# Minibinder changes against ferrous iron transport protein A

The target is ferrous iron transport protein A from Eubacteriales.

Target sequence: MKVTDIIGFKLGDAKSALSSCGIKNYYITVTSSPRLKCDDYDDDYRVVAIRKDRVKEFEMIICKPL

Starting binder: SSSSQAKGIPPGVRKAFKAITEMFTNPEKAEENKEKVEAKLKKYAGNPAVLKDILEFVQILLAHAEIFGPNGKKQKKTGEKLAKKIKKLLAAQ

Modelled complex:
């Protein structure tokens, strides 16, 4: 599985898919927050983008559903 | 089609999601990526669940278009046209 295959997934499904493949090296950024890094998101948020980090990590960018 | 959408999203739908995101992140290829999405819309035109899912994804990106840099408003017009096309396809069901 390529990590970009989770674009468009709901966060819960994305986390399950990554876990099933043993992929742990990622972090989550919420774009619907006013520039605060907060953990106030849930599994219904959507993965809207993947950014490659420098080495092994990737950034999973999520947005609140409408 | 409900439970398989979470785990078994078809490869063509995944390609549509990637192309939609690239419309917003890569303005130089926005028209190319729009064409890729439109091809997928034709492929899934008879599947309203897939069309609704793609529409919601487009609408989420439109609501947050500014996160894709200073060209956000350019991508917004392209995304709005795409959303209208999907709505027309859904209305034709």

All structures and binding changes described here were predicted by computation, and none was measured.

## Binder helices 1 and 3

The first mutant, K18L with F57Y, was predicted to weaken binding. Binder K18, in helix 1, had formed a salt bridge with target D5 and a hydrogen bond with T4, and leucine can make neither. In helix 3, binder F57 had rested against target I7, G8 and V48, whereas tyrosine kept only G8, perhaps because its hydroxyl suited that greasy patch poorly. The starting binder remained the parent sequence, meaning the best design so far.

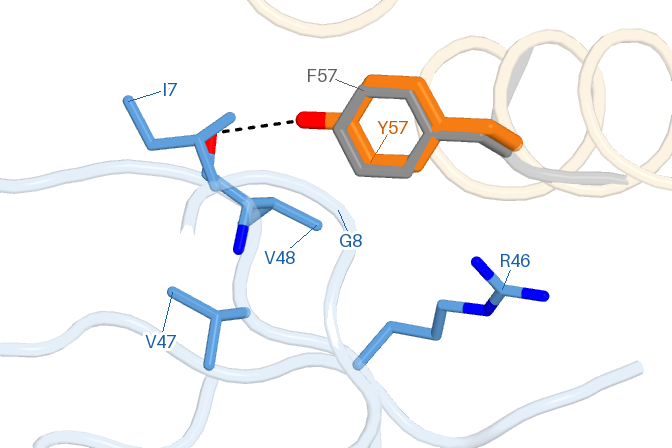
Binder change F57Y near target I7, G8, R46 and V48, with the old side chain in gray, the new one in orange and target residues in blue. These views use one predicted model apiece and draw its polar contacts as dashes; the text follows the consensus of the predictions, so the two can differ.

D53Q with H64I, both in helix 3, gave a predicted loss. Neutral glutamine gave up the salt bridge from binder D53 to target R46. Isoleucine at binder position 64 met target T31 and V48, where histidine had met S32 and C63. The lost charge pair was a plausible cause, though the two effects could not be separated.

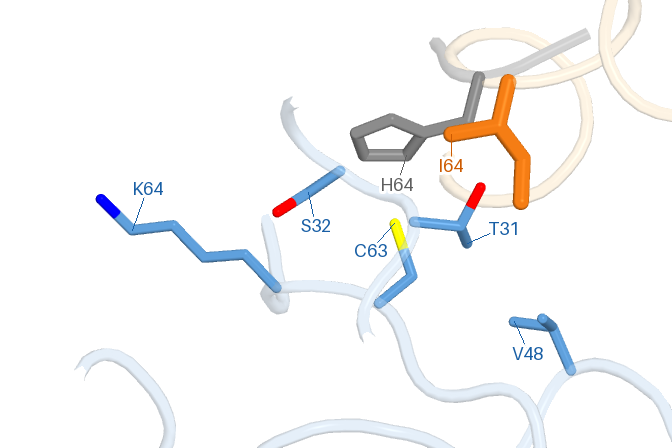
Binder change H64I near target T31, S32, V48 and C63.

T21N with I67V was predicted to be tolerated, but with no advantage it was not kept. In helix 1, asparagine preserved binder T21's hydrogen bond to the backbone of target V48, while trading contact with A49 for I7. In helix 3, the smaller V67 still covered target T31, and added contact with I61 and a backbone hydrogen bond to R51. Both replacements could apparently do the original jobs.

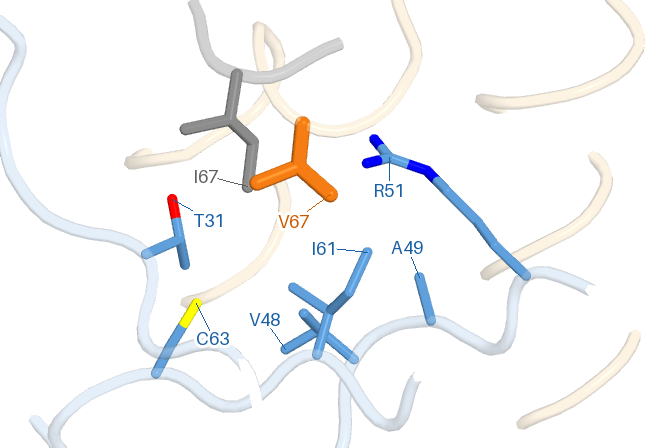
Binder change I67V near target T31, R51 and I61.

## Helix 3 against the target's strands

I60L with H64R was predicted to strengthen binding. Binder L60 kept isoleucine's contacts with target R46, C63 and L66 and also reached V48, suggesting that branching farther from the backbone fitted this surface better. Binder R64 retained S32 and C63, extended to T31, and hydrogen-bonded to the target backbone at T31 and S32. The salt bridge from binder E56 to target R46 disappeared, yet the pair came out ahead and entered the parent sequence.

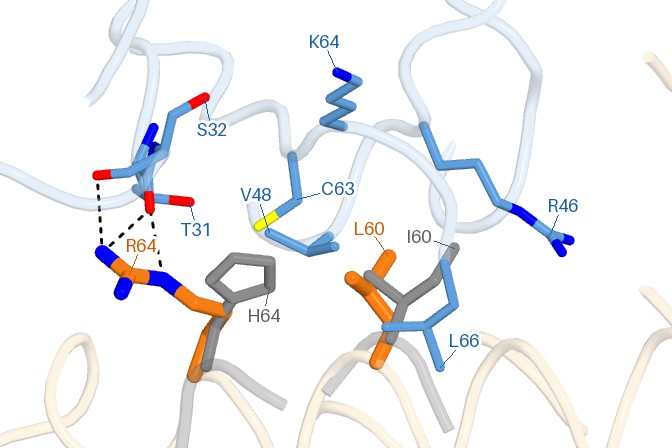
Binder changes I60L and H64R near target T31, S32, R46, V48, C63 and L66.

F57N with R64L produced a large predicted loss. The binder could not be placed reliably on the target, so there were no new contacts to read. Chemically, asparagine removed the ring that had covered target G8, R46 and V48, and leucine removed the group that had bonded to the target backbone at T31 and S32.

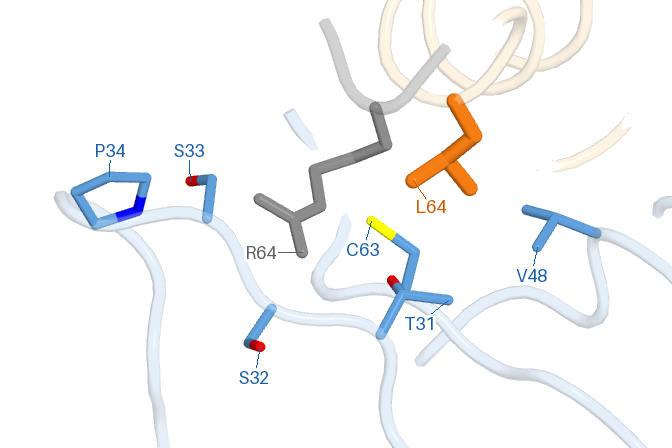
Binder change R64L near target T31, S32 and C63.

Q59S with R64Q was predicted to be neutral and was not adopted. Binder position 59 only grazed target L66 with either residue. Q64 lost arginine's backbone hydrogen bonds but still lay against target T31, S32 and C63. This suggested that covering that patch with a long polar side chain mattered more than the positive charge or those particular bonds.

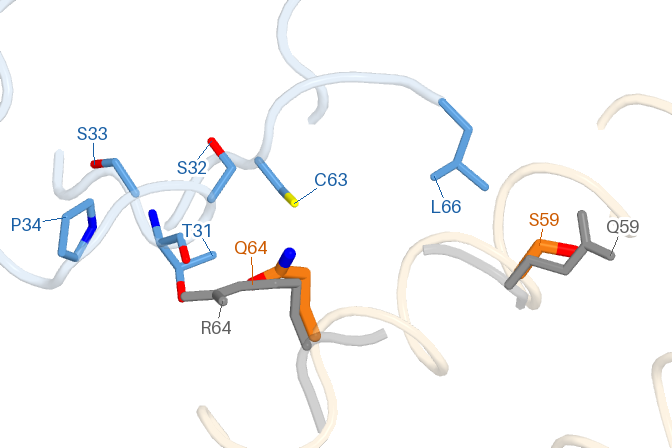
Binder changes R64Q and Q59S near target T31, S32, C63 and L66.

F57Y with L60Q was expected to hurt badly, and no dependable bound arrangement emerged. Binder F57 and L60 sit about a helical turn apart, and both had leaned on target V48 and R46. Adding a hydroxyl to one and an amide to the other probably put polar groups where they would shed water without finding new partners.

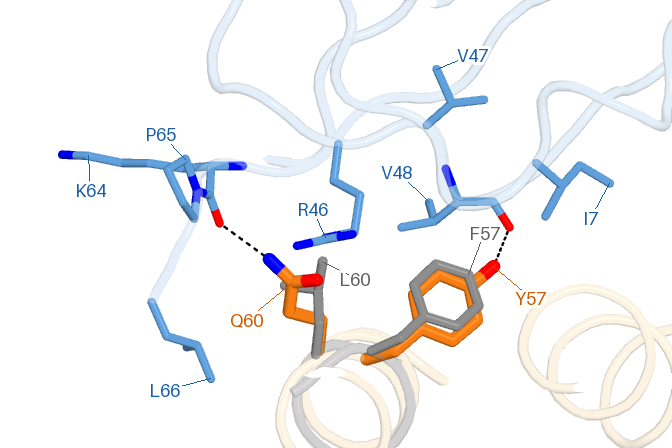
Binder changes L60Q and F57Y near target I7, R46, V48 and L66.

## The N-terminal loop and the target's I7–K10 loop

S2N with S4I gave a predicted gain. Neither position in the binder's N-terminal loop held a lasting contact with the target, before or after. However, neighbouring binder Q5 now lay against target K10 and hydrogen-bonded to the backbone of G8 and K10. The changes may have favored a loop shape that presented Q5 to the target. Both were carried into the parent sequence.

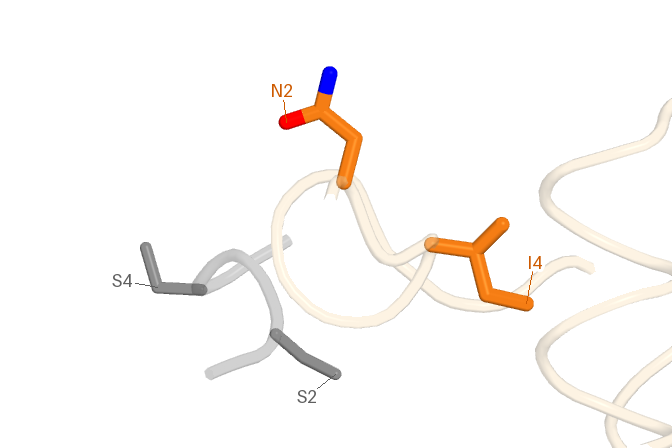
Binder changes S2N and S4I, with the old binder laid onto the new pose and no target residue close enough to be drawn.

I9L with F57W was predicted to be strongly deleterious. Binder L9, in the same loop, kept target F9 and added G8. The bulkier W57 retained target G8, R46 and V48 but lost I7, which the parent's phenylalanine had reached. Binder Q5 also lost its hydrogen bonds to the target loop. Either change could have shifted the fit around G8, which both new side chains touched.

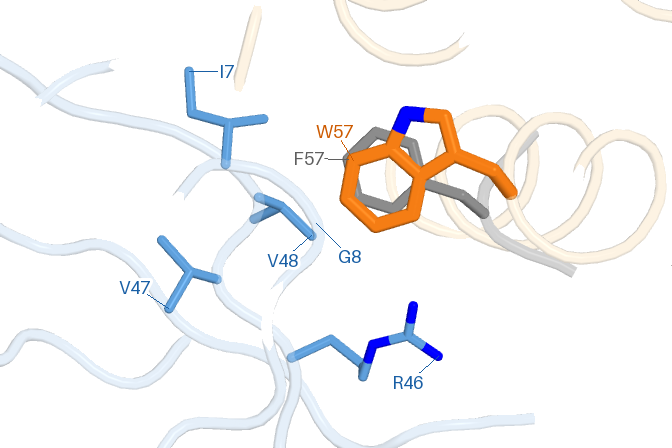
Binder change F57W near target I7, G8, R46 and V48.

## Around target T31, F9 and V48

R64H with I67L was predicted to weaken binding. Binder H64 hydrogen-bonded to target T31 and stayed against S32 and C63, but lacked arginine's bond to the S32 backbone. In this parent's model, binder I67 had touched target T31 and V48 and made a backbone hydrogen bond to R51, while leucine kept only T31. Since valine had been tolerated there, position 67 may prefer a side chain branched close to the backbone, although the histidine could also have been responsible.

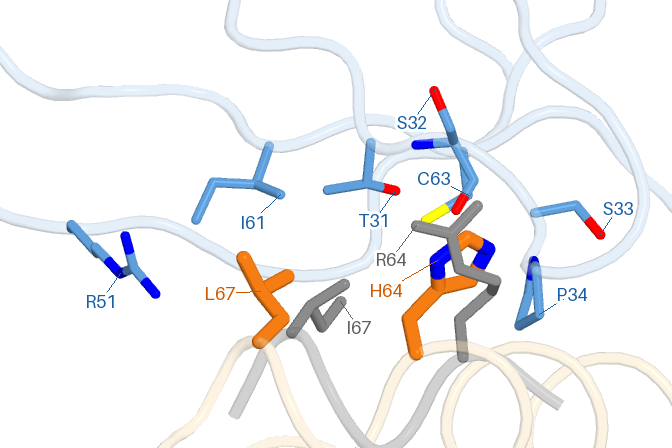
Binder changes R64H and I67L near target T31, S32, R51 and C63.

S3H with R14K left predicted binding about level, and the parent sequence stayed. Binder S3 had only brushed target K10, and histidine found no regular partner. In helix 1, lysine lay against target F9 as binder R14 had, probably because both offer a long hydrocarbon stem. Binder Q5 lost its hydrogen bond to the target K10 backbone without evident cost.

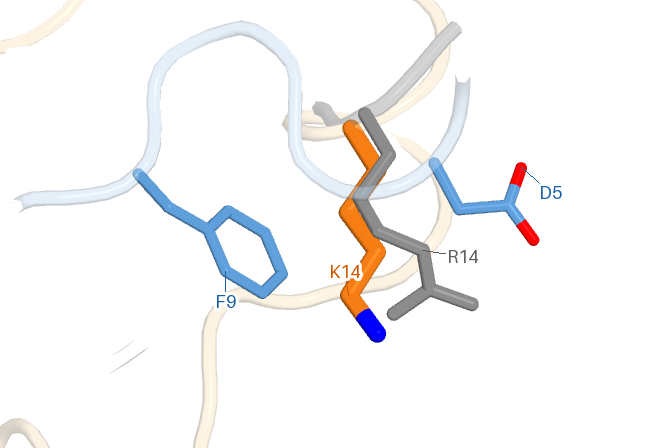
Binder change R14K near target D5 and F9.

F57S with R64K was predicted to be severely damaging, and the complex was too uncertain for contacts to be assigned. Serine could hardly replace binder F57 across target I7, G8, R46 and V48. Lysine kept arginine's charge and much of its length, so the missing ring was the likelier cause, though this was not tested alone.

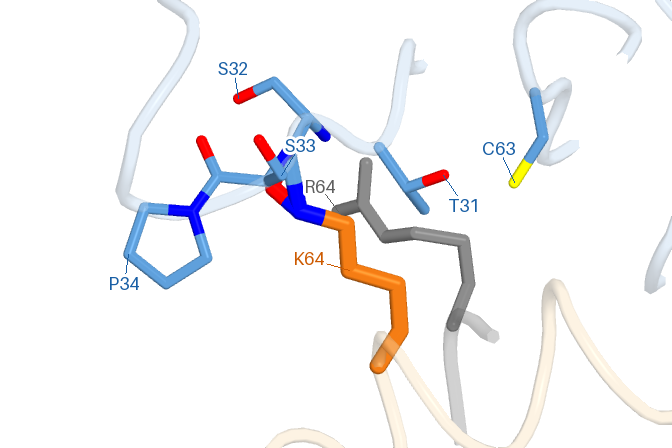
Binder change R64K near target T31, S32 and C63.

For F17L with L60I, the prediction was a large loss. Binder F17, in helix 1, had spanned target I7 and G8, but leucine reached only G8. Returning binder position 60 to isoleucine gave up target V48 again. Binder E56 regained its salt bridge to target R46 and picked up L66, which apparently could not make up for thinner hydrophobic coverage.

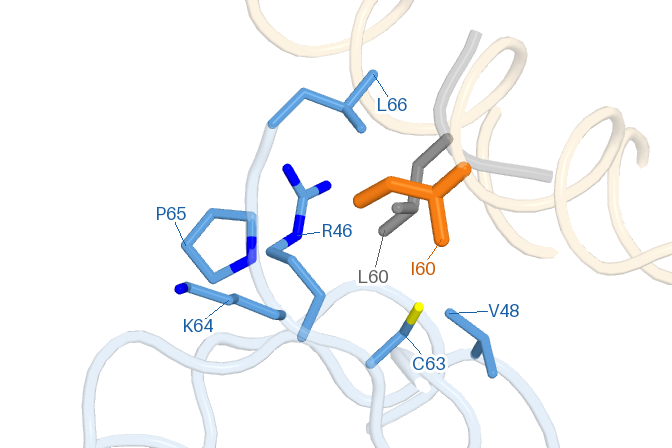
Binder change L60I near target R46, V48, C63 and L66.

F17L with R64L was also expected to hurt greatly. Binder L17 again missed target I7, and L64 kept T31 and C63 but lost both the contact and the hydrogen bond with S32. Binder Q5 let go of target G8 and K10 as well. The recurring loss of I7 suggested that leucine was too small for position 17, although each F17L mutant carried another suspect change.

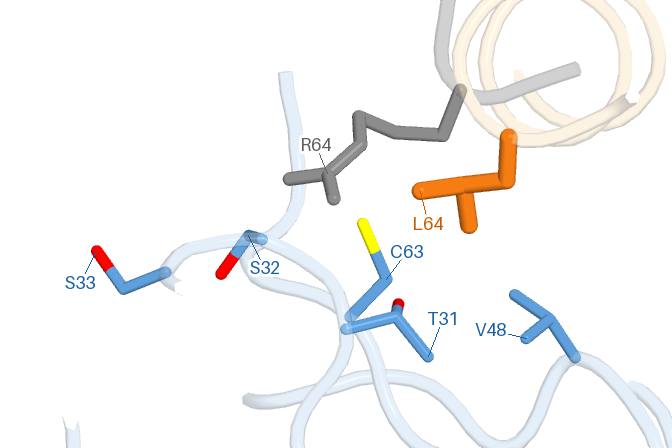
Binder change R64L near target T31, S32, V48 and C63.

Q5N with F17Q was predicted to weaken binding sharply. Binder Q5 had lain against target F9 and K10 and bonded to the backbone of G8 and K10. Asparagine, one methylene shorter, met only D13. Polar Q17 merely skimmed target I7, G8 and R46, and binder I9 lost target F9. The binder's hold on this target loop thus appeared to loosen from both sides.

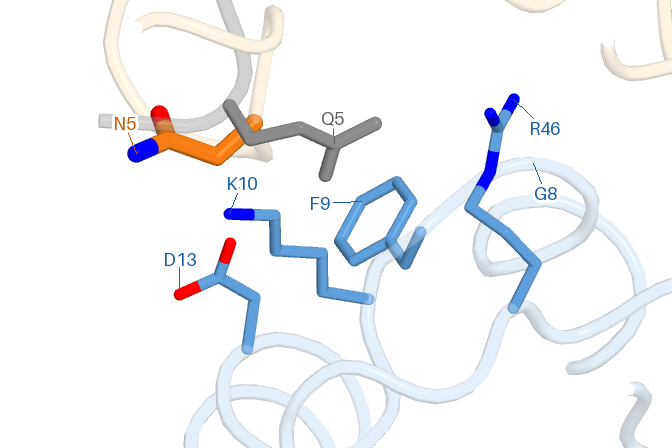
Binder change Q5N near target G8, F9, K10 and D13.

## The rim and the charged contacts

T25E with Q75S was predicted to be advantageous. Binder T25, in helix 1, had made no consistent target contact, and glutamate came just within reach of target A49, I50 and R51. Position 75, in binder helix 4, stayed off the target. Attraction between E25 and target R51 was conceivable, but no salt bridge appeared, so the contacts did not really explain the gain. Both changes joined the parent sequence.

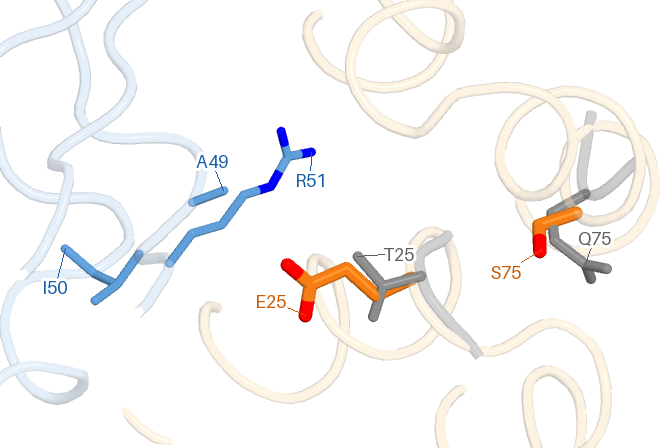
Binder changes T25E and Q75S, with target A49, I50 and R51 shown.

D53E with L60F came with a large predicted loss. Binder E53 preserved the salt bridge to target R46, and binder E56 added another. F60 kept target V48, C63 and L66, but left R46 and spread toward K64 and P65. With the charge pair intact, a ring too bulky for leucine's place seemed the likelier explanation. Touching more of the target did not mean a better predicted fit.

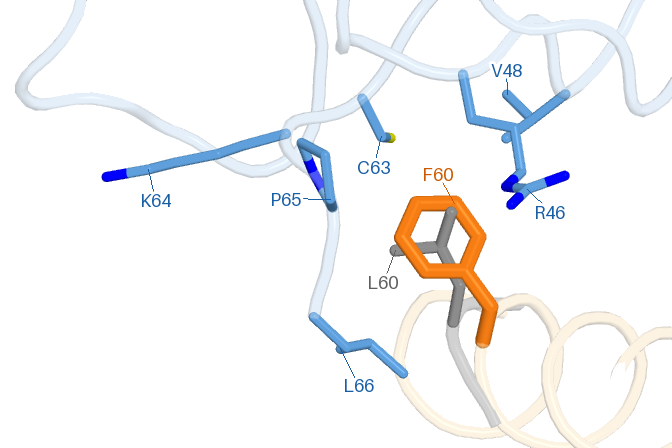
Binder change L60F near target R46, V48, C63, K64, P65 and L66.

K18R with E56D was predicted to be neutral and was not retained. Binder R18 kept lysine's contact with target T4 and its salt bridge to D5, though it came near the like-charged target K2. Binder position 56 was marginal to the interface with either acid. Set beside the earlier K18L mutant, this was consistent with position 18 favoring a positive charge.

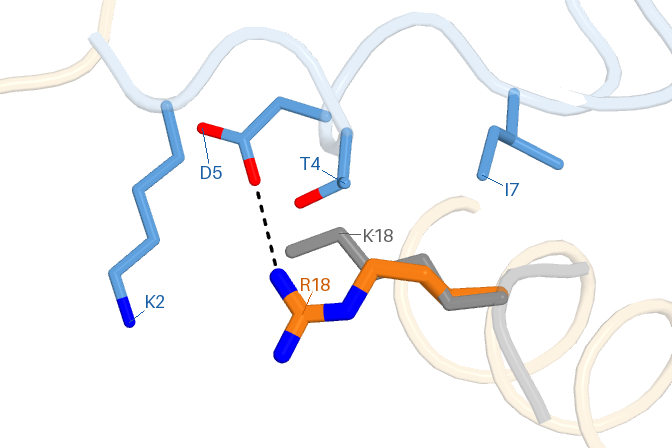
Binder change K18R near target K2, T4 and D5.

A39K with P70K made no appreciable difference to predicted binding, so the parent sequence stood. These positions, in binder helices 2 and 4, did not engage the target with either the old or the new residues, which probably explains the tolerance. Binder R64 lost a contact with target T31, at no apparent cost.

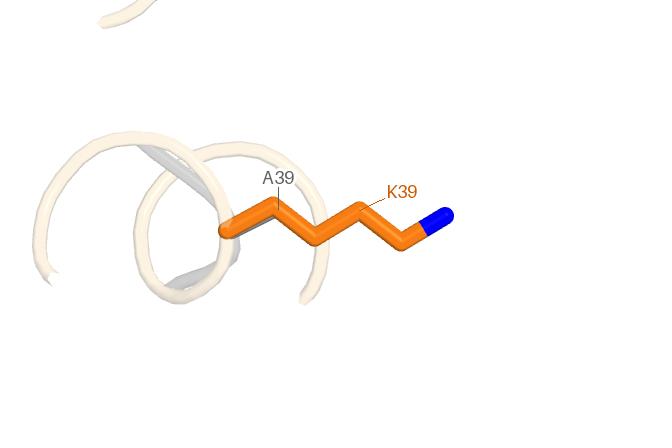
Binder change A39K, with no target residue close enough to be drawn.

## What this target wants from a binder

The best design carried S2N, S4I, T25E, I60L, H64R and Q75S. It was predicted to bind far more strongly than the starting binder, and its interface was modelled with confidence.

Final binder: SNSIQAKGIPPGVRKAFKAITEMFENPEKAEENKEKVEAKLKKYAGNPAVLKDILEFVQLLLARAEIFGPNGKKSKKTGEKLAKKIKKLLAAQ

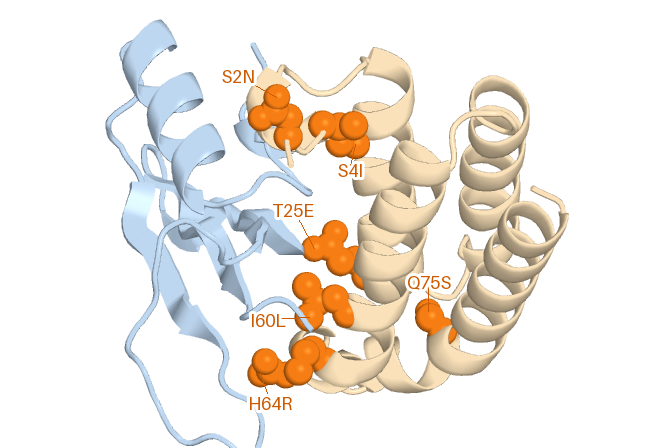
The whole final complex, with the target in pale blue, the binder in pale orange and side chains that differ from the start as orange spheres.

The predictions favored a closely fitted hydrophobic centre: binder F17 over target I7 and G8, F57 across I7, G8, R46 and V48, and L60 between R46, V48, C63 and L66, with binder L61 also on V48. Every mutant that replaced F17, F57 or L60 was predicted to lose binding, whether the new residue was smaller, larger, more polar or differently branched. Changes always came in pairs, so these preferences are inferences from recurring patterns.

Around that centre, the predictions favored a long polar side chain, arginine or glutamine, at binder position 64 over target T31, S32 and C63, and isoleucine or valine at 67. They also favored lysine or arginine at binder 18 facing target D5, an acid at 53 facing target R46, and a small hydrogen-bonding residue at 21 for the target V48 backbone. At the target's G8–K10 loop, the preferred arrangement had binder Q5 reaching the backbone, with I9 and a long side chain at 14 against target F9.

The changes to avoid, as predicted, were reshaping the central hydrophobic residues, putting leucine or isoleucine at binder 64, shortening Q5, and removing the charges at 18 or 53. Extra salt bridges from binder E56 did not rescue a disturbed centre. Positions with little direct contact were still worth varying, since two of the predicted gains came from the N-terminal loop and from the pair at 25 and 75.